A tyrosine on one of the target's helices marks this binding site, with acidic and basic side chains nearby and a β-strand running alongside. The target is an archaeal sigma 54 modulation protein / S30EA ribosomal protein, or possibly one domain of it.

Target sequence: MEKTEQIQLKGIELLDEKEKKIADKLFDEYYTKIKRKIKNLTSLRIHIKEYNKEGKRKKYSINAETVSSGKIFKANSSDWNFAATIHDVFNKILTQAEHAYHTSDQH

Starting minibinder, 66 residues: QPPYEPPPVNVNLNDPRDRRRVRRELRRLRRQAKGNPEARRIIDEVLRSGLQDYLKAYFRLRRVLQ

Folding the sequences together gives this model.
Amino acid sequence: MEKTEQIQLKGIELLDEKEKKIADKLFDEYYTKIKRKIKNLTSLRIHIKEYNKEGKRKKYSINAETVSSGKIFKANSSDWNFAATIHDVFNKILTQAEHAYHTSDQH
Amino acid sequence: QPPYEPPPVNVNLNDPRDRRRVRRELRRLRRQAKGNPEARRIIDEVLRSGLQDYLKAYFRLRRVLQ
Repeated sequence: MEKTEQIQLKGIELLDEKEKKIADKLFDEYYTKIKRKIKNLTSLRIHIKEYNKEGKRKKYSINAETVSSGKIFKANSSDWNFAATIHDVFNKILTQAEHAYHTSDQH
Repeated sequence: QPPYEPPPVNVNLNDPRDRRRVRRELRRLRRQAKGNPEARRIIDEVLRSGLQDYLKAYFRLRRVLQ
């Protein structure tokens, strides 16, 4: 199926090498799951933010949006653990898709 | 192995200017990836298709270019 016409990945340039490897792996894995659940995806937008408190650990915030024929799924997540933030935001998207397409046999 | 630049992102493929930019950057990346035949195959395939499912190609390239 055909084309994703709008692609926005903001904030990826803020990631260090370790974070980039995590994102590269998890985004690929979740994109595969999204393609299975969301037919005719036309837009994917992901916005990663990092918040530093002077001398403290980074907190991550991710907003995600998928657009398909007549359906938009949005989610956000924040956590001190980058991988956990990615897992949470995409699982929220997939849960919305599952509810919207309640006839899926592929839970 | 040297790091490659990531494929282009933050694009609207309905805009002919963005399509031209993506093609230009993919050709540049292809030259940089001459030691990576899998990356070159992915780039050739997406260019030949007219950027069909570019997002799939983008994520695949990010993994094979590591």

The binder's strand pairs with the target's around target Ile7, while its third helix lies across target Tyr31, Phe27, Asp24 and Asp28. All structures and outcomes here come from computation, and no affinity has been measured. Each variant is built on the best design so far, the baseline, and compared with it.

## Glu25Gly

Binder Glu25, in the first helix, has no steady contact with the target. Would I regret ordering Glu25Gly?

No, predicted binding improves, and this becomes the baseline. The glycine makes no steady contact either, though binder Arg63 now rests against target Lys25. Any benefit is presumably indirect.

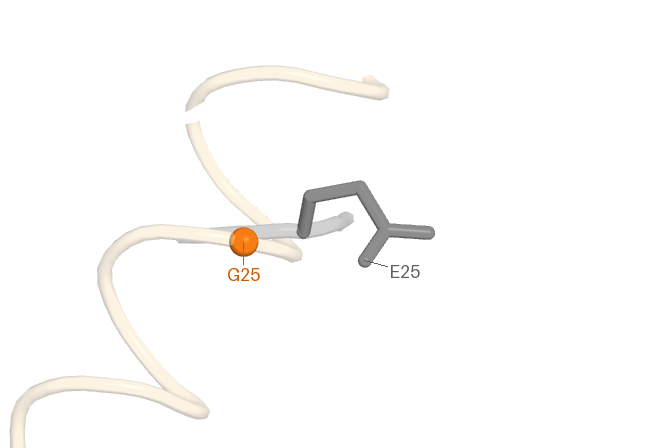
Glu25Gly, with no target residue near enough to draw; close-ups show old side chains in gray, new ones in orange and target residues in blue. Dashes in these pictures mark polar contacts in a single prediction; a bond that most other predictions lack is treated as absent in the text.

## Asn14Tyr and Gln66Met

Binder Asn14 grazes target Thr4, while the terminal Gln66 leans on target Lys21 and hydrogen-bonds to Asp24. Do Asn14Tyr and Gln66Met make a poorer binder?

Yes, the prediction is poorer. The tyrosine meets target Thr4 and Glu5, hydrogen-bonding to the Thr4 backbone, but the methionine holds nothing steadily and binder Phe59 loses target Tyr31. Those losses may outweigh the gains.

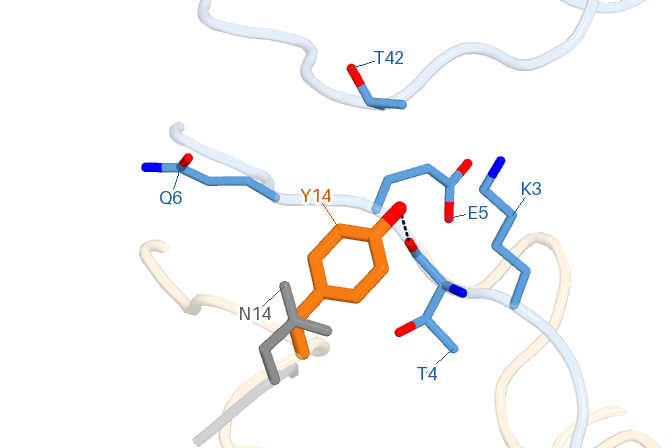
Asn14Tyr beside target Lys3, Thr4, Glu5, Gln6 and Thr42.

## Pro3Asn and Gln52Lys

Binder Pro3 has no lasting target contact, and Gln52, in a loop, brushes target Glu2 and Lys3. How does binding respond to Pro3Asn with Gln52Lys?

Predicted binding is about the same, so the baseline stays. Neither new side chain settles against the target, and there was little contact to lose.

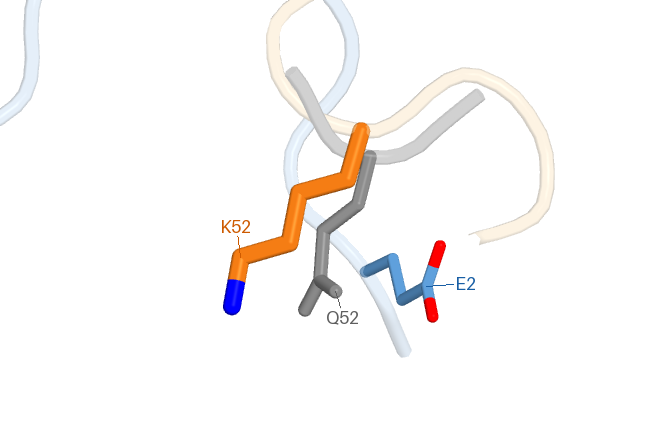
Gln52Lys near target Glu2.

## Phe59Ala

From the third helix, binder Phe59 touches target Leu9, Phe27, Asp28, Tyr31 and Leu44. Does Phe59Ala strengthen binding?

No, modelled binding is far weaker, with no reliable pose. A methyl group probably cannot fill the largely hydrophobic space where the ring bridged the target's strand and helix.

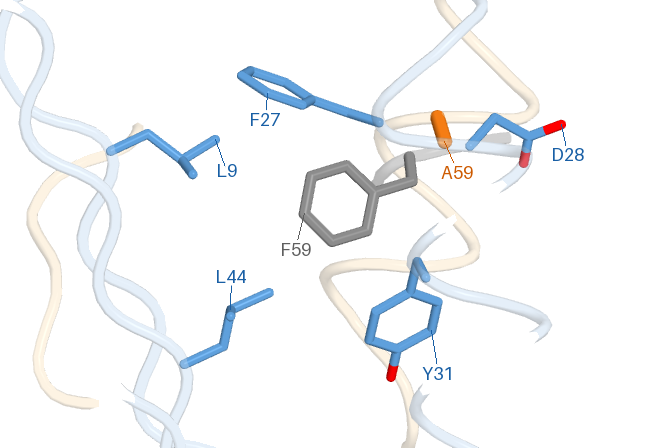
Phe59Ala among target Leu9, Phe27, Asp28, Tyr31 and Leu44.

## Leu13Phe and Gln52Arg

Binder Leu13 lightly touches target Thr4 and Glu5, and Gln52 skims target Glu2 and Lys3. Does Leu13Phe with Gln52Arg hurt or help?

It is predicted to hurt, and the binder's placement becomes uncertain. The ring might crowd the end of the strand pairing, or arginine might sit badly near target Lys3; this variant cannot separate them.

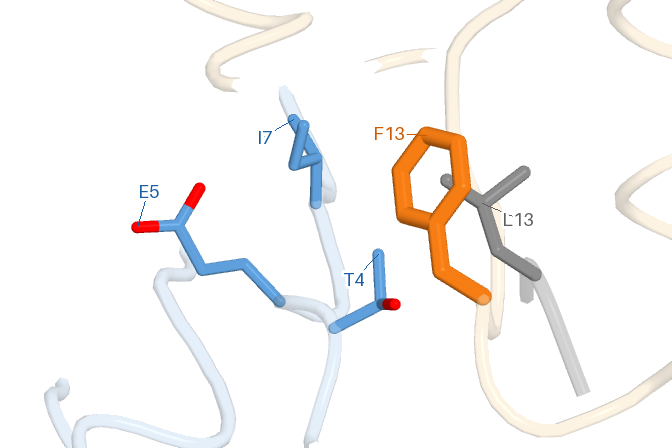
Leu13Phe beside target Thr4, Glu5 and Ile7.

## Gln52His

Binder Gln52 still makes only glancing contact with target Glu2 and Lys3. Is Gln52His an order I'd regret?

Not really: computed binding is essentially unchanged, and the baseline stands. Histidine finds no steady partner, suggesting that the glutamine contributes little here.

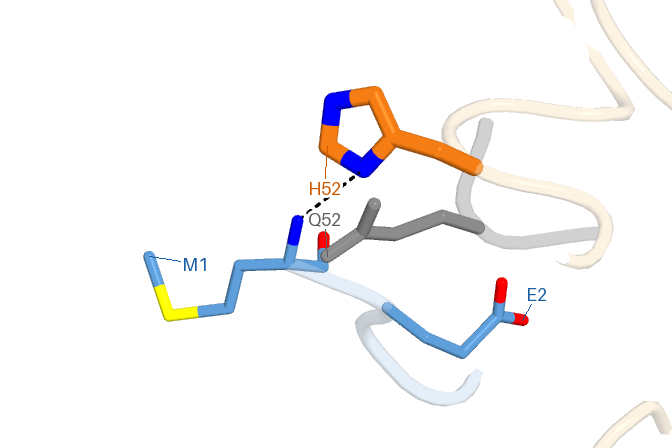
Gln52His near target Met1 and Glu2.

## Arg62Lys and Arg63Tyr

Binder Arg62 forms a salt bridge with target Asp24. Arg63 forms them with target Asp28 and Glu29 and lies against Lys25. Is the Arg62Lys, Arg63Tyr variant a poorer binder?

Yes, far poorer in the prediction, with no dependable pose. Tyrosine removes a positive charge facing acidic residues, and lysine offers fewer hydrogen-bonding options than arginine. Either could contribute.

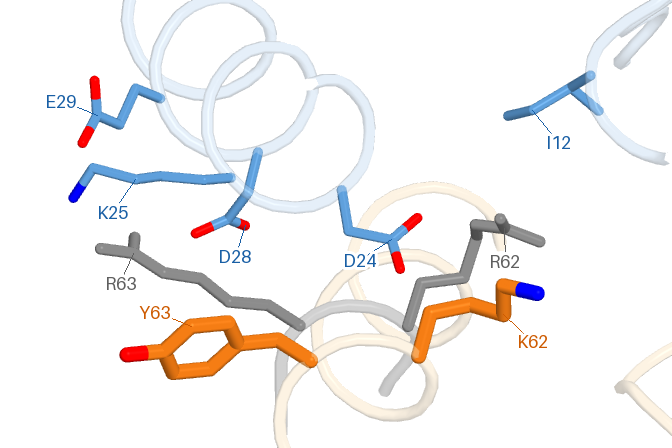
Arg62Lys and Arg63Tyr with target Ile12, Asp24, Lys25, Asp28 and Glu29.

## Val9Thr

Just before the binder's strand, Val9 rests on target Leu9. What does Val9Thr do to binding?

Predicted binding improves, giving a new baseline. Threonine keeps that contact and adds backbone-to-backbone hydrogen bonds with target Gln8 and Leu9, while binder Leu13 settles onto target Glu5. Similar in shape to valine but more polar, it appears to let the strand pairing extend.

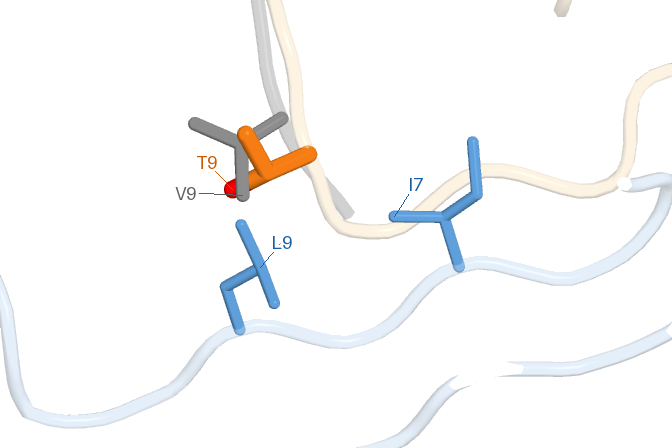
Val9Thr beside target Ile7 and Leu9.

## Gln1Tyr and Arg63Asp

Binder Gln1 just reaches target Glu17. Arg63 lies against target Asp24, Lys25 and Asp28, with a salt bridge to the last. Do Gln1Tyr and Arg63Asp strengthen binding?

No, the model gives far weaker binding and cannot place the binder confidently. A negative charge facing two aspartates is the likelier cause, though the tyrosine is not tested alone.

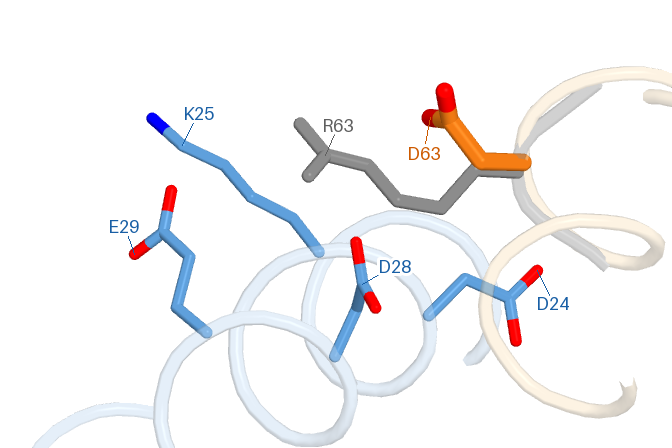
Arg63Asp, laid onto the earlier design's pose, with target Asp24, Lys25, Asp28 and Glu29.

## Asn12Ala and Lys56Arg

In the binder's strand, Asn12 contacts target Gln6. Binder Lys56 lies on target Tyr31, with a salt bridge to Asp28 and a hydrogen bond to Thr32. Does Asn12Ala with Lys56Arg hurt or help?

It hurts predicted binding badly, leaving no trustworthy pose. Alanine removes a polar group beside the paired strands, and arginine's broader tip may not fit where lysine does. The blame cannot be assigned.

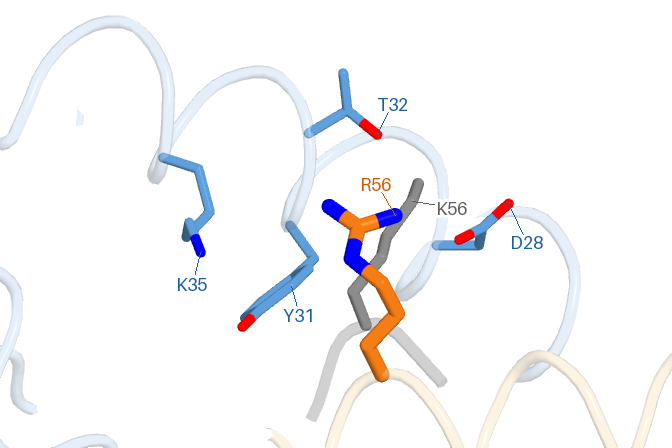
Lys56Arg with target Asp28, Tyr31, Thr32 and Lys35.

## Glu5Pro

Binder Glu5 sits in the N-terminal loop without a steady target partner. Would I regret ordering Glu5Pro?

Probably: predicted binding is far worse and the pose is uncertain. The contacts don't explain this, although another proline might constrain the already proline-rich approach to the strand.

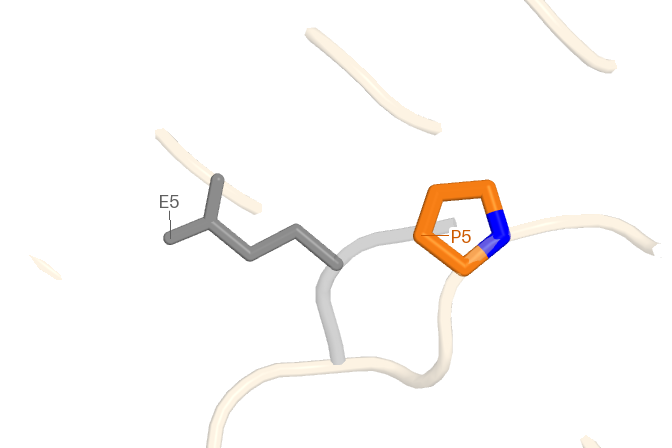
Glu5Pro, with no target residue close enough to draw.

## Gln52Lys

In the current baseline, binder Gln52 grazes only target Lys3. Does Gln52Lys alone make a poorer binder?

Yes, a far poorer one by prediction. The lysine has no steady contact. Repulsion from target Lys3 is conceivable, but the same substitution was tolerated alongside Pro3Asn, before Val9Thr. Its effect seems to depend on context, in a way the contacts don't explain.

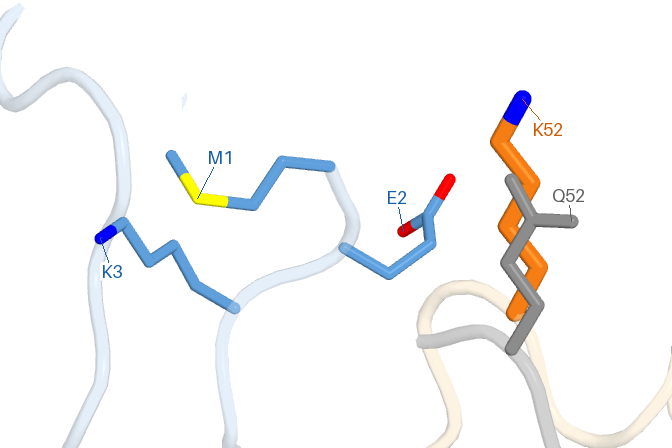
Gln52Lys near target Met1, Glu2 and Lys3.

## Pro6Tyr and Gln52Glu

Binder Pro6 has no steady hold on the target, and Gln52 only brushes target Lys3. How does binding change with Pro6Tyr and Gln52Glu?

Predicted binding improves greatly, and both enter the baseline. Glutamate lies against target Met1 and Lys3, and binder Gln66 gains a hydrogen bond to the backbone of target Lys21. A negative charge plausibly suits the target's amino terminus and lysine. The tyrosine makes no steady contact, but could help by changing its loop.

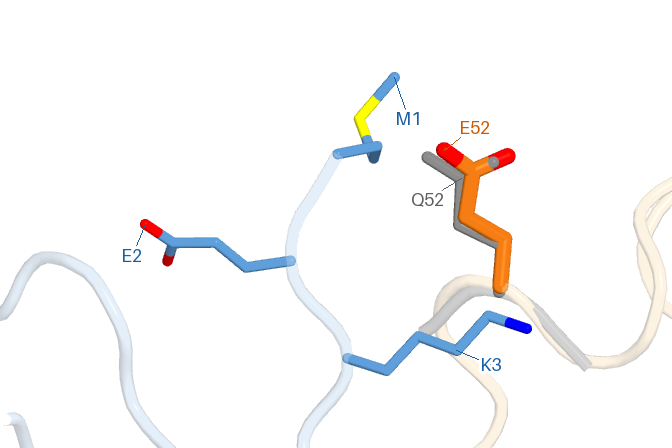
Gln52Glu with target Met1, Glu2 and Lys3.

## Leu55Phe and Gln66Asp

Binder Leu55 nestles among target Ile7, Tyr31 and Leu44. Gln66 touches target Lys21 and Asp24, hydrogen-bonding to the former's backbone. Do Leu55Phe and Gln66Asp strengthen binding?

No, computed binding is far weaker, without a convincing pose. Phenylalanine may overfill the leucine's space, aspartate may repel target Asp24, or both.

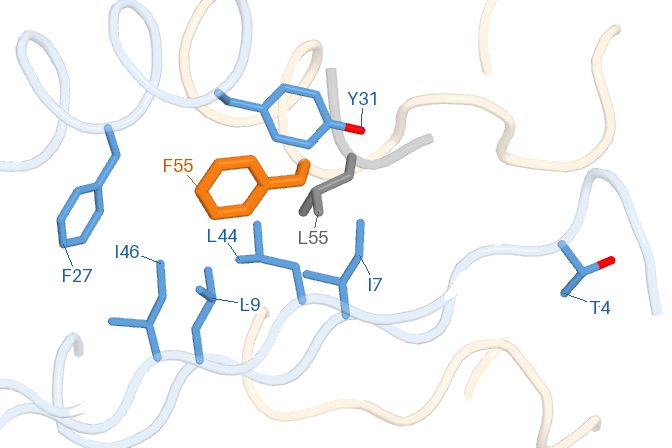
Leu55Phe among target Thr4, Ile7, Leu9, Phe27, Tyr31, Leu44 and Ile46.

## Phe59Trp and Arg63Asn

Binder Phe59 spans target Leu9, Phe27, Asp28, Tyr31 and Leu44. Arg63 touches target Lys25 and forms salt bridges with Asp28 and Glu29. Does Phe59Trp with Arg63Asn hurt or help?

It is predicted to hurt severely. Tryptophan trades target Tyr31 and Leu44 for Ile12 and Asp24, while asparagine hydrogen-bonds to the Asp24 backbone and makes no salt bridges. Binder Asp53, Tyr58 and Gln66 also lose interactions, with target Lys35, Leu9 and Lys21 respectively. Together, the substitutions seem to unseat the helix.

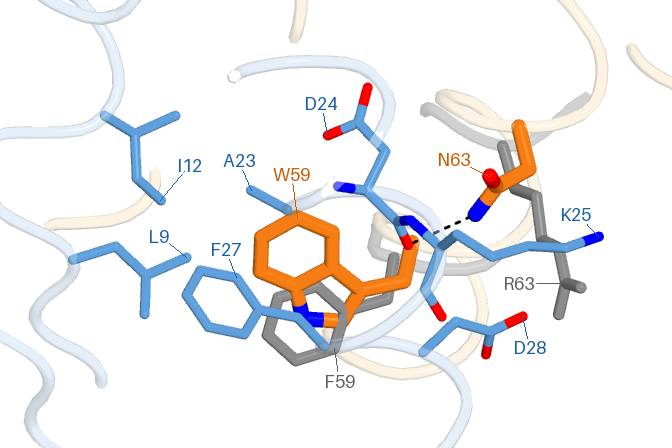
Phe59Trp and Arg63Asn with target Leu9, Ile12, Ala23, Asp24, Lys25, Phe27 and Asp28.

## Asn12Pro and Leu55Glu

Binder Asn12 now lightly touches target Glu5 and Gln6, and Leu55 sits against target Ile7, Tyr31 and Leu44. Would I regret ordering Asn12Pro with Leu55Glu?

Probably, since predicted binding is far worse and no firm pose emerges. Proline tends to disrupt strands, and glutamate would put a charge in a hydrophobic patch. Either might be enough.

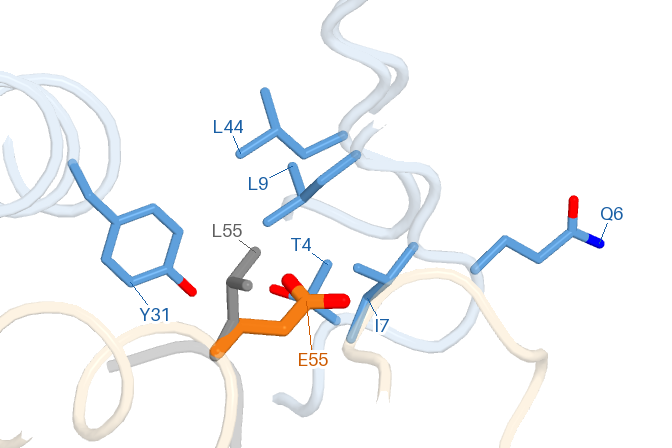
Leu55Glu, laid onto the earlier design's pose, with target Thr4, Gln6, Ile7, Leu9, Tyr31 and Leu44.

## Asn12Asp

Binder Asn12 has only that light contact with target Glu5 and Gln6. Is the Asn12Asp variant a poorer binder?

Yes, far poorer as modelled, with no secure placement. The shape hardly changes, so the new charge near target Glu5 is a suspect. Charge cannot explain the alanine and proline variants, but each of those carried a second substitution.

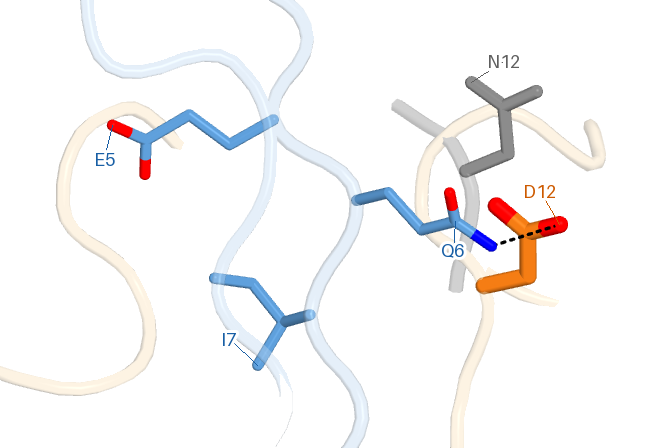
Asn12Asp beside target Glu5, Gln6 and Ile7.

## Arg19Lys and Gln66Ser

Binder Arg19, in the first helix, has no steady target contact. Gln66 touches target Asp24 and Lys21, hydrogen-bonding to the lysine's backbone. What do Arg19Lys and Gln66Ser do to binding?

Predicted binding improves, and both join the baseline. Serine sits against target Asp24 and hydrogen-bonds to it. The new lysine approaches the like-charged target Lys3, which looks unhelpful, so serine is the more plausible contributor, though neither is tested alone.

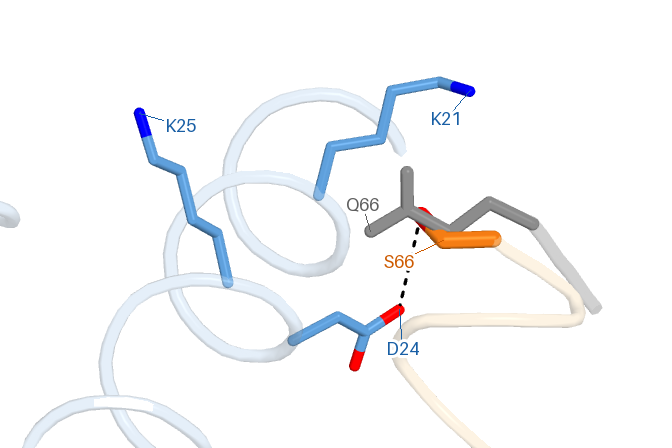
Gln66Ser with target Lys21, Asp24 and Lys25.

## Gly50Ala and Ser66Thr

Binder Gly50, in a loop, grazes target Lys3, and Ser66 hydrogen-bonds to target Asp24. Do Gly50Ala and Ser66Thr strengthen binding?

No, predicted binding weakens, and the baseline stays. Alanine's backbone hydrogen-bonds to target Lys3, while threonine keeps the Asp24 bond and touches target Lys21. However, binder Phe59 loses target Leu44, Arg60 loses its salt bridge to target Asp28, and Arg63 no longer lies against target Glu29. The added methyl groups may nudge the helix away from more valuable contacts.

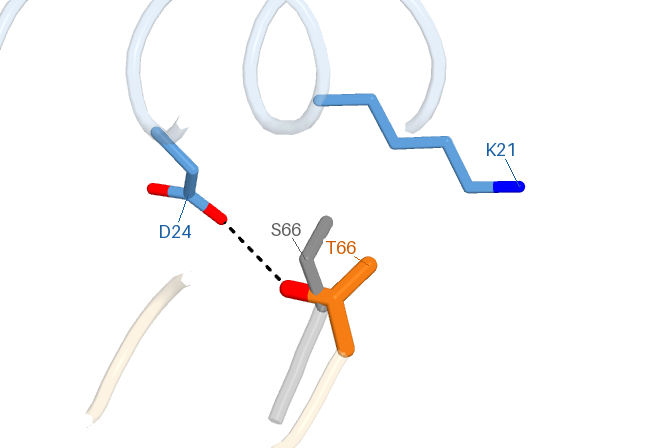
Ser66Thr with target Lys21 and Asp24.

## What this target wants

The best design carries Pro6Tyr, Val9Thr, Arg19Lys, Glu25Gly, Gln52Glu and Gln66Ser. It has a confidently modelled interface and is predicted to bind far better than the starting design.

Its sequence: QPPYEYPPTNVNLNDPRDKRRVRRGLRRLRRQAKGNPEARRIIDEVLRSGLEDYLKAYFRLRRVLS

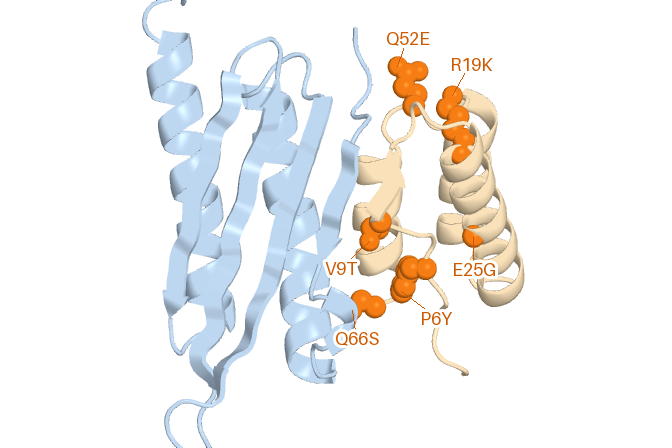
The final complex, with the target pale blue, the binder pale orange and side chains that differ from the start as orange spheres.

The predictions favor an intact strand pairing, with binder Thr9, Val11 and Leu13 making backbone hydrogen bonds to target Leu9, Ile7 and Glu5. Threonine is preferred to valine at binder position 9, and neutral asparagine to aspartate at 12.

On the third helix, they favor well-fitted hydrophobic side chains: binder Leu55 and Phe59 fill the patch formed by target Ile7, Leu9, Phe27, Tyr31 and Leu44, flanked by binder Tyr54 and Tyr58. Binder Asp53 and Lys56 also meet target Tyr31, with Asp53 reaching target Lys35.

Facing target Asp24, Asp28 and Glu29, they favor positive charge, supplied by binder Arg60, Arg62 and Arg63. A small hydrogen-bond donor at binder position 66 and glutamate at 52 also look favorable, though each arrived with another substitution.

The predictions argue against shrinking binder Phe59, or introducing proline at 5 or, in the later baseline, lysine at 52. On the less direct evidence of paired substitutions, they also discourage bulkier rings at 55 or 59, a charge at 55, and giving up the arginine at 63.